Mutating an antibody Fv against a plasmid stabilization system protein

The target, a plasmid stabilization system protein from Planctomycetota, has the sequence: MKIHIKKSARKELMKLPDNILIKTFKTILSLSDNPYPGGFDKVEGKDNQLRLWIDKNYRILYGINSNKDRLDIVAIRHKSEKIYK

The starting Fv has the sequence: VH: EVQLQESGPSLVKPSQTLSLTCSVTGDSITSQQWSWIRKFPGNKLEYMGYIDSSGDTYYHPSLKSRISITRDTSKNQHYLQLSSVTTEDTATYYCANNQGDYWGEGTLVTVSA VL: DIVLTQSPATLSVTPGDSVSLSCRASQSVLDYLHWYQQKSHESPRLLIKYTDSLESGIPSRFSGSGSGTDFTLSINSVETEDFGMYFCQQAYYWPMTFGGGTKLEIK

Computed backbone of the complex, before any changes:
């Protein structure tokens, strides 16, 4: 699956602690092979938007395009941050 | 602090439906994913299924025809129903969050004529 | 379904010994491998997430290692409260699966 990281998500990546950044990239690669790992979640009120914990404190928000050939990385957020706005 | 407690009958007859309640305190059930896990005699654990924060459910393929996981957000409870039980469904049933850091105490359910 | 094979089935040790518990997956689960402890009459207790991330409140004598298909839980200098069952769990593929467990018992 092709990987597309939204511009805002790229900015968020650059602000992550080093250990979380490493886990995030590993998770993005794992999602490109399997976008539905055992702990994935659908986001209430958002079509085609999925969520997975990277760590106890961080979540990745992602989606699959309608052709199911591209993984879109939407955001990487601390659990205390608003996920959408 | 998040706490989980299972409740329901401890004895169920074969062919009946096993029904359990998980009561959650300290968090909203819409903020996490909630799971049912059972432990058979002999220490075998089975991940039966979970309900995600949007209310979608994911079931173990071997249970798919017999299992239902539901929730009531106003009561902050989620539920397990397992239909057409046999003695092989005898186990300790746990509710947990999908991340695995919160577990109920477990409830032993015996299926016996 | 991903089969997790834990070995040994039973490990008899004296307090103060250091031990390693093995978990082998039937195919790669990347680092999506978690470890639980369960003592008699208790619920499972999460020890380690994602192969090597120690949960809050778990003593530092516990550590995890491995990747892909081979994983190890290590306990440095076993204490009396450590005796019980240990389970690995994979969370990469649905259905999520558990290993058969290793019983850690006093010699």
């Amino acid at each position: 699956m092709k990987i597309h990281i939204k511009k805002s998500a790229r900015k968020e990546l650059m602000k992550l602690p080093d250990n979380i950044l490493i886990k995030t990239f590993k998770t993005i690669l794992s999602l490109s092979d399997n976008p539905y790992p055992g702990g994935f979640d659908k986001v209430e009120g958002k079509d085609n938007q999925l969520r997975l914990w990277i760590d106890k404190n961080y979540r990745i928000l992602y989606g699959i395009n309608s052709n199911k050939d591209r993984l879109d990385i939407v955001a990487i957020r601390h659990k205390s941050e608003k996920i959408y706005k | 602090e998040v706490q989980l407690q299972e409740s329901g009958p401890s004895l169920v007859k074969p062919s009946q439906t096993l029904s359990l309640t998980c009561s959650v305190t300290g968090d909203s059930i819409t903020s996490q994913q909630w799971s049912w896990i059972r432990k058979f005699p002999g220490n075998k654990l089975e991940y039966m299924g979970y309900i995600d924060s949007s209310g979608d459910t994911y079931y173990h393929p071997s249970l798919k025809s017999r299992i239902s996981i539901t929730r009531d957000t106003s009561k902050n409870q989620h539920y397990l129903q397992l239909s057409s039980v046999t003695t092989e469904d005898t186990a300790t049933y746990y509710c947990a969050n999908n991340q695995g850091d919160y577990w109920g105490e477990g409830t032993l359910v015996t299926v016996s004529a | 379904d991903i089969v997790l094979t834990q070995s040994p089935a039973t490990l008899s040790v004296t307090p103060g010994d250091s031990v390693s518990l093995s978990c082998r997956a039937s195919q790669s689960v990347l680092d999506y491998l978690h470890w639980y402890q369960q003592k008699s009459h208790e619920s499972p207790r999460l020890l380690i997430k994602y192969t090597d991330s120690l949960e809050s409140g778990i003593p530092s004598r516990f550590s995890g290692s491995g990747s892909g298909t081979d994983f190890t839980l290590s306990i440095n200098s076993v204490e009396t409260e450590d005796f019980g069952m240990y389970f690995c769990q994979q969370a990469y593929y649905w259905p999520m699966t558990f290993g058969g467990g290793t019983k850690l018992e006093i010699k």

The site comprises a helical face (K23 to D33), a loop (N34 to E44) and a largely strand segment (R51 to R59). The heavy chain mainly engages G39 to E44, while the light chain meets the helix, N34 and G38; both reach W53 and K56. Binder residues are labelled heavy or light and numbered sequentially along each chain, and unlabelled residues are the target's. All structures and binding outcomes here are computed, not measured. Each step mutates the incumbent, the best design so far, and is compared with it.

The first step evaluates heavy D52P/D56W/Y58W, which greatly hurts predicted binding. In the starting design, heavy D52 hydrogen-bonds to the K42 backbone, heavy D56 forms a salt bridge with K42, and heavy Y58 rests against F40. The variant has no reliable structure. Lost polar contacts, proline's rigidity and the added bulk could each contribute.

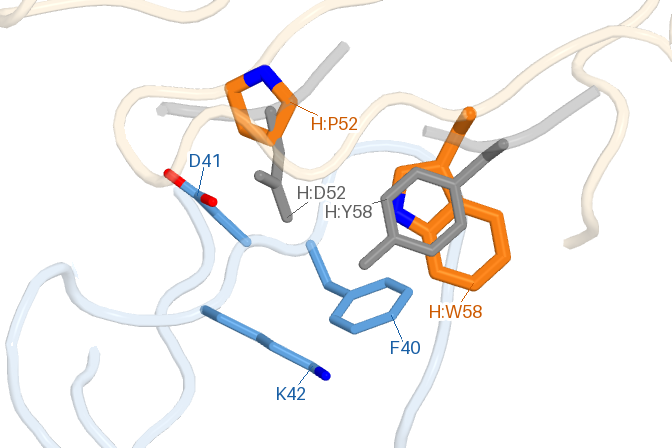
Heavy D52P/Y58W beside F40, D41 and K42, with old side chains gray, new ones orange and target residues blue. In every panel, a dashed line is a polar contact in that particular model; the description keeps to bonds found in a majority of the models.

The prediction for heavy S53R is a large loss. The serine hydrogen-bonds to D41 and R51. Arginine cannot be placed with confidence, but it is probably too long for this space and would bring positive charge near R51.

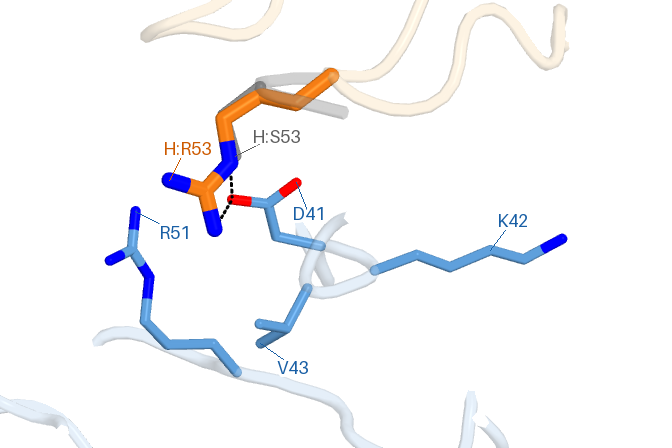
Heavy S53R with target D41, K42, V43 and R51.

Heavy S53G/D56L with light Y93I is expected to reduce affinity. The mutations remove the serine hydroxyl and the charge that pairs with K42, along with a tyrosine that only grazes N34. The polar losses are the likelier cause, although the complex is uncertain and no mutation is isolated.

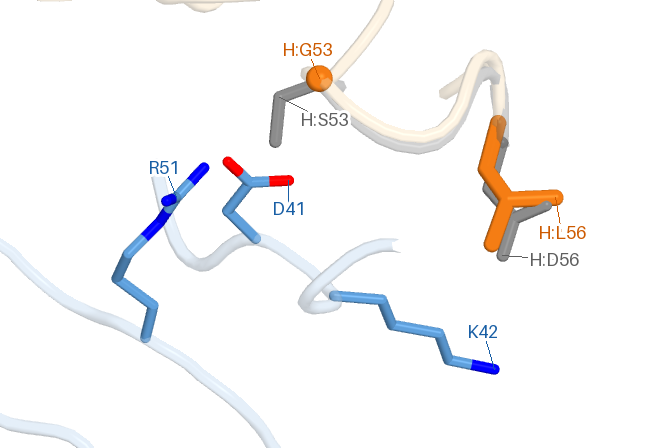
Heavy S53G/D56L with target D41, K42 and R51.

Carrying light M96T, the binder is impaired in modelled binding. Methionine lies against G38, where the lack of a side chain lets it approach the backbone. The shorter, branched threonine may fail to reach, though no dependable structure confirms this.

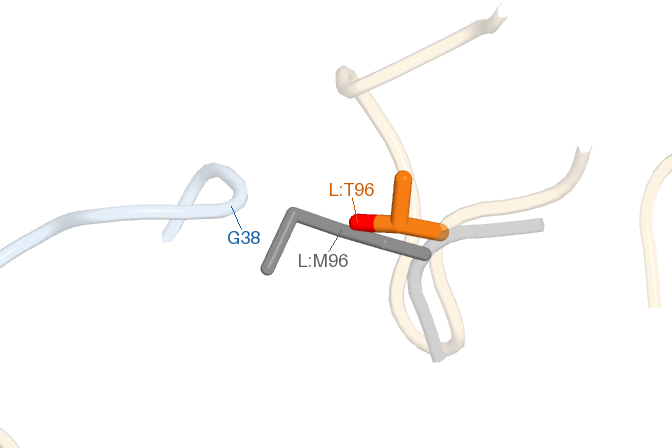
Light M96T beside target G38.

The variant combining heavy Q33E with light S53D/Y92V is predicted to bind far worse. Originally, heavy Q33 hydrogen-bonds to the G39 and F40 backbone, light S53 to K23, and light Y92 to the S30 backbone and N34. The new contacts are unresolved. Glutamate might repel nearby D41, and valine lacks tyrosine's reach, but their effects cannot be separated.

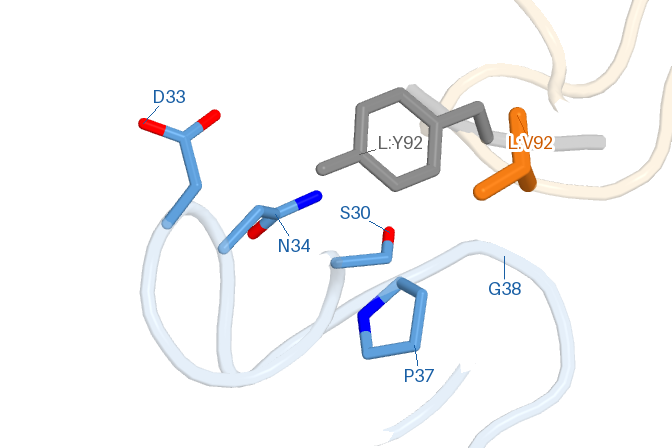
Light Y92V with target S30, D33, N34, P37 and G38.

The next step evaluates heavy Q33R/Q99Y with light S53D, which helps predicted binding and replaces the starting design as incumbent. Heavy R33 hydrogen-bonds to the backbone of G38 and F40, where glutamine bound G39 and F40. Heavy Y99 keeps the contact with W53 and extends it to K56, and light D53 turns the hydrogen bond with K23 into a salt bridge. Nearby, heavy S31, S54 and N98 gain hydrogen bonds to R51, K42 and G39 respectively, while heavy Y50 and D52 lose theirs.

Arginine suits exposed carbonyls, tyrosine offers a broad packing face, and aspartate complements lysine, but the credit belongs to the set. Light S53D also appears in the preceding step, which shows how little a combined result says about one member.

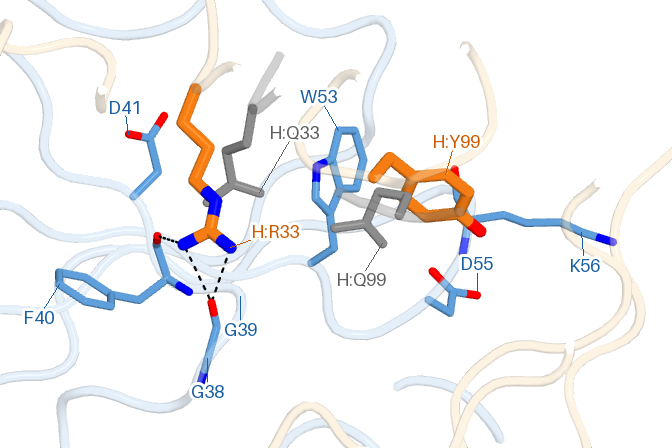
Heavy Q33R/Q99Y with target G38 to D41, W53, D55 and K56.

The computed result for heavy S54D is a large loss. The serine shares a backbone hydrogen bond with K42 and sits against K42 and E44. Repulsion from E44 is a plausible cause, inferred without a trustworthy model of the variant.

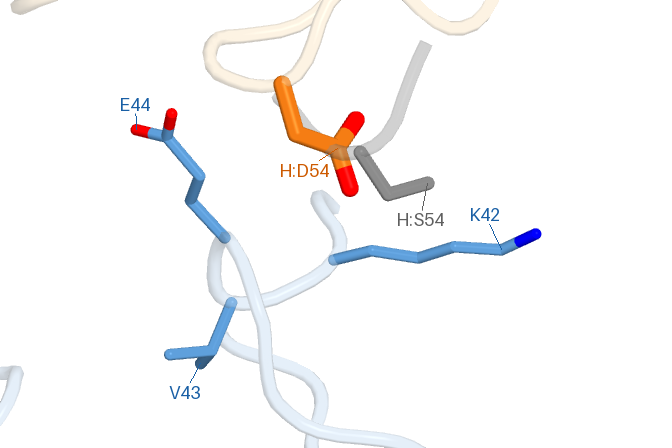
Heavy S54D with target K42, V43 and E44.

Heavy Q32G is a strongly affinity-reducing change in the prediction. The glutamine only brushes D41 and R51, and the variant's placement is uncertain, so contacts do not explain the result. Glycine may loosen the loop that presents heavy R33.

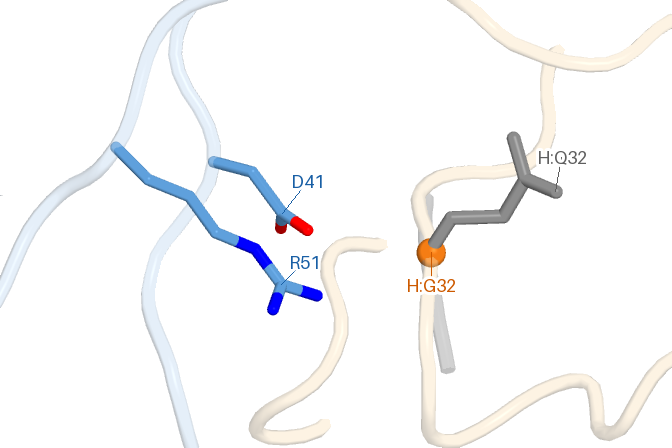
Heavy Q32G laid onto the incumbent's pose, near target D41 and R51.

With light D53E, the binder is severely impaired in predicted binding. Glutamate keeps the charge that pairs with K23, yet no convincing complex emerges. Its extra methylene may misalign the salt bridge or bring the carboxylate too near D55.

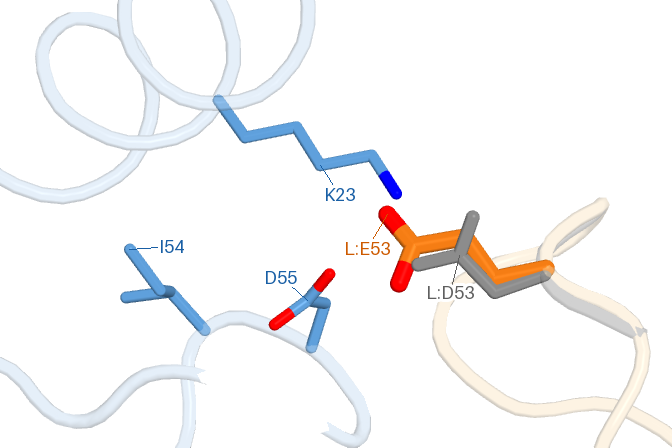
Light D53E laid onto the incumbent's pose, near target K23, I54 and D55.

The heavy S53L variant is expected to bind far worse. Its binding geometry is unsettled, but leucine cannot supply the side-chain hydrogen bonds that serine offers D41 and R51. Together with arginine, and less directly glycine, it suggests that the position needs both small size and a hydroxyl.

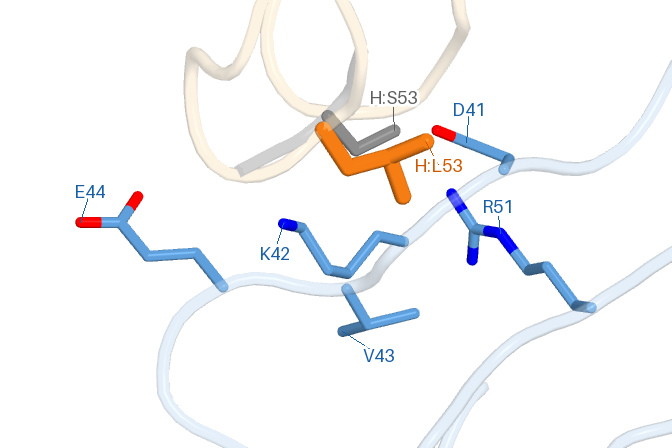
Heavy S53L laid onto the incumbent's pose, near target D41 to E44 and R51.

Binding is next evaluated for heavy R33E/N98R with light L30F, which is predicted to hurt it greatly. In the incumbent, heavy R33 and N98 hold the backbone from G38 to F40; light L30 lies by S30 in the starting model. No reliable arrangement is found for the variant. Glutamate cannot donate hydrogen bonds to carbonyls, and both combinations containing heavy E33 fare badly, although neither isolates it.

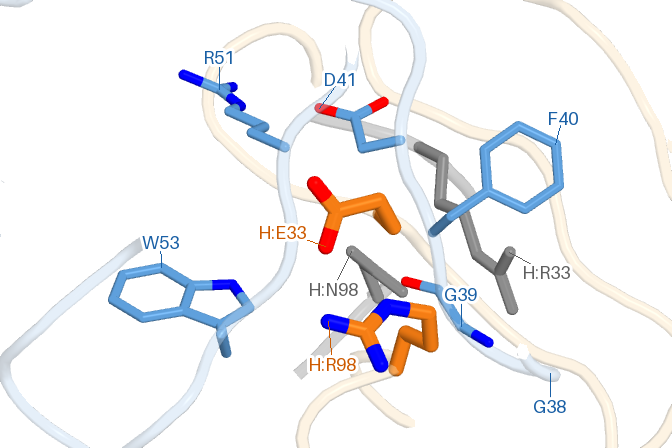
Heavy R33E/N98R with target G38 to D41, R51 and W53.

The prediction for heavy D52Y is a gain, and the mutation is carried forward. The aspartate touches K42 but sits close to the like-charged D41, whereas tyrosine lies across F40, D41 and K42. Relief of repulsion and broader packing probably both help. Heavy R33 also gains contact with D41 and light W94 with G38, while heavy Y58 leaves F40.

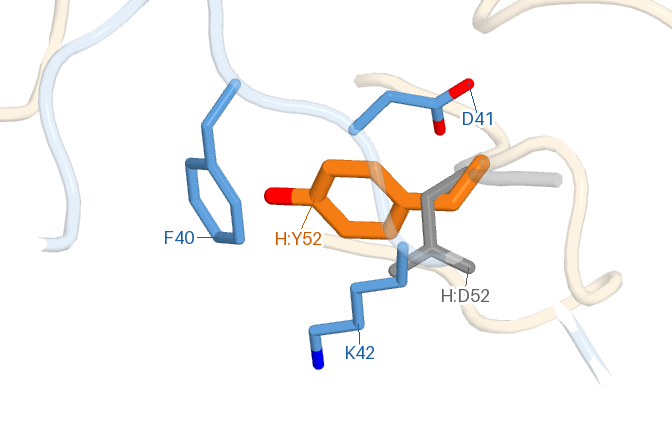
Heavy D52Y with target F40, D41 and K42.

Light Y50W is modelled as affinity-enhancing and joins the incumbent. Tyrosine hydrogen-bonds to the W53 backbone and touches I54; tryptophan gives up that bond and spreads over W53, I54 and D55. The larger ring appears to outweigh this loss and others, namely the contacts of heavy Y99 with the K56 backbone, light Y32 with P37 and light W94 with G38.

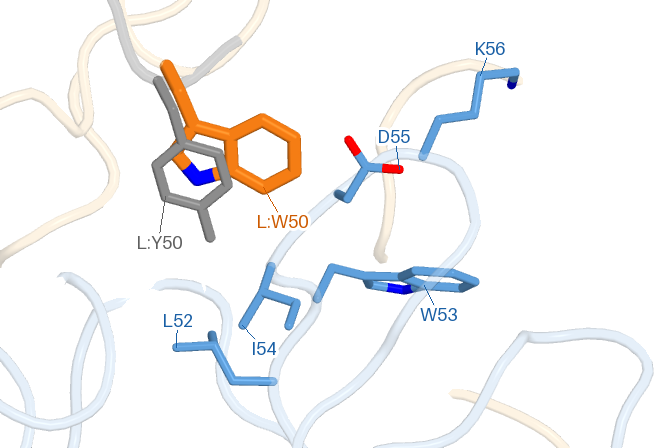
Light Y50W along target L52 to K56.

Carrying light W94L, the binder is improved in computed binding and becomes the incumbent. The tryptophan now has no persistent target contact, whereas leucine settles against G38, and light Y92 gains a backbone hydrogen bond to that glycine. A smaller residue may let the two loops fit more closely.

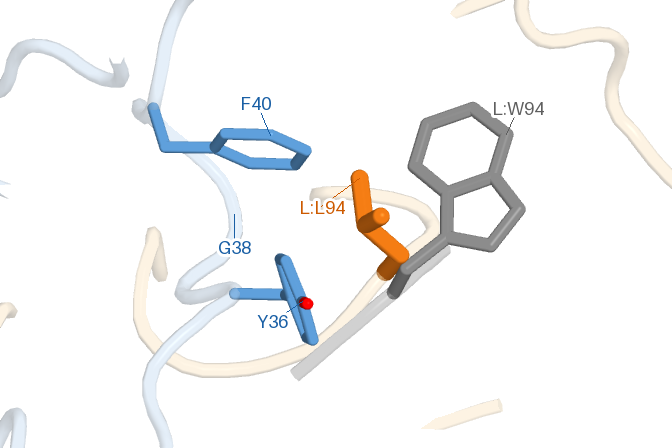
Light W94L with target Y36, G38 and F40.

The light L94G variant is predicted to bind about equally, so leucine stays. Glycine scarcely reaches G38, at no evident cost. The preceding gain therefore probably owes more to removing tryptophan than to leucine's own packing.

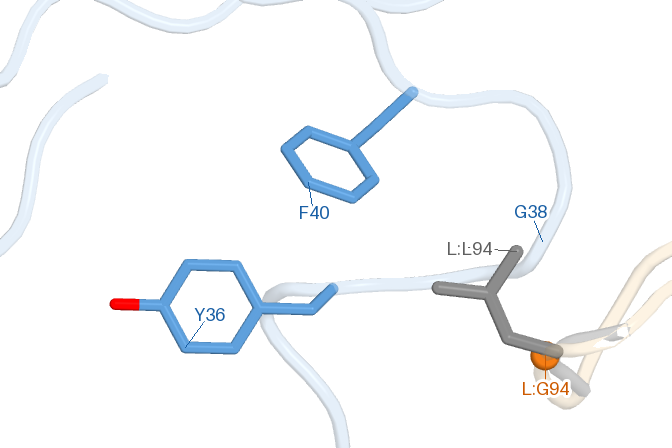
Light L94G with target Y36, G38 and F40.

The best design carries heavy Q33R/D52Y/Q99Y and light Y50W/S53D/W94L. Its interface is modelled with confidence, and it is predicted to bind far better than the starting Fv.

Its sequence is: VH: EVQLQESGPSLVKPSQTLSLTCSVTGDSITSQRWSWIRKFPGNKLEYMGYIYSSGDTYYHPSLKSRISITRDTSKNQHYLQLSSVTTEDTATYYCANNYGDYWGEGTLVTVSA VL: DIVLTQSPATLSVTPGDSVSLSCRASQSVLDYLHWYQQKSHESPRLLIKWTDDLESGIPSRFSGSGSGTDFTLSINSVETEDFGMYFCQQAYYLPMTFGGGTKLEIK

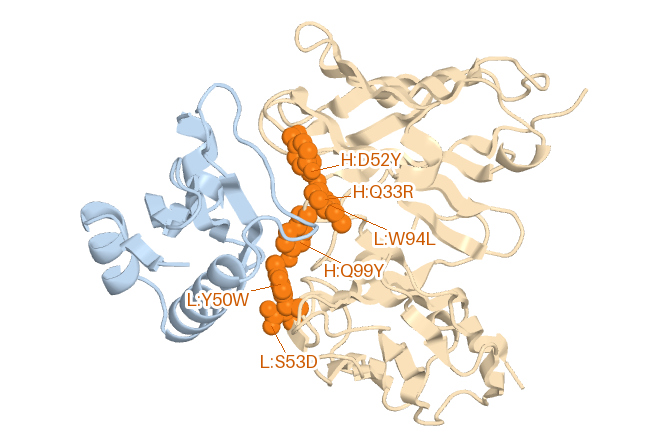
The final complex, with the target pale blue, the binder pale orange and side chains that differ from the start as orange spheres.

The predictions favor a binder that grips the backbone from G38 to K42 with hydrogen bonds. Heavy R33 and N98 do so through their side chains, and heavy S53 and S54 and light A91 and Y92 through their backbones. Serine is preferred at heavy 53 and 54, methionine over threonine at light 96, and something smaller than tryptophan at light 94. Aromatic faces supply the packing, with heavy Y52 over F40 to K42, light W50 over W53 to D55 and, on less direct evidence, heavy Y99 against W53 and K56. Aspartates at light 53, light 31 and heavy 56 pair with K23, K26 and K42 respectively. The same predictions argue against acidic side chains close to D41 or E44, bulk at heavy 53, glycine at heavy 32 and a longer acid at light 53.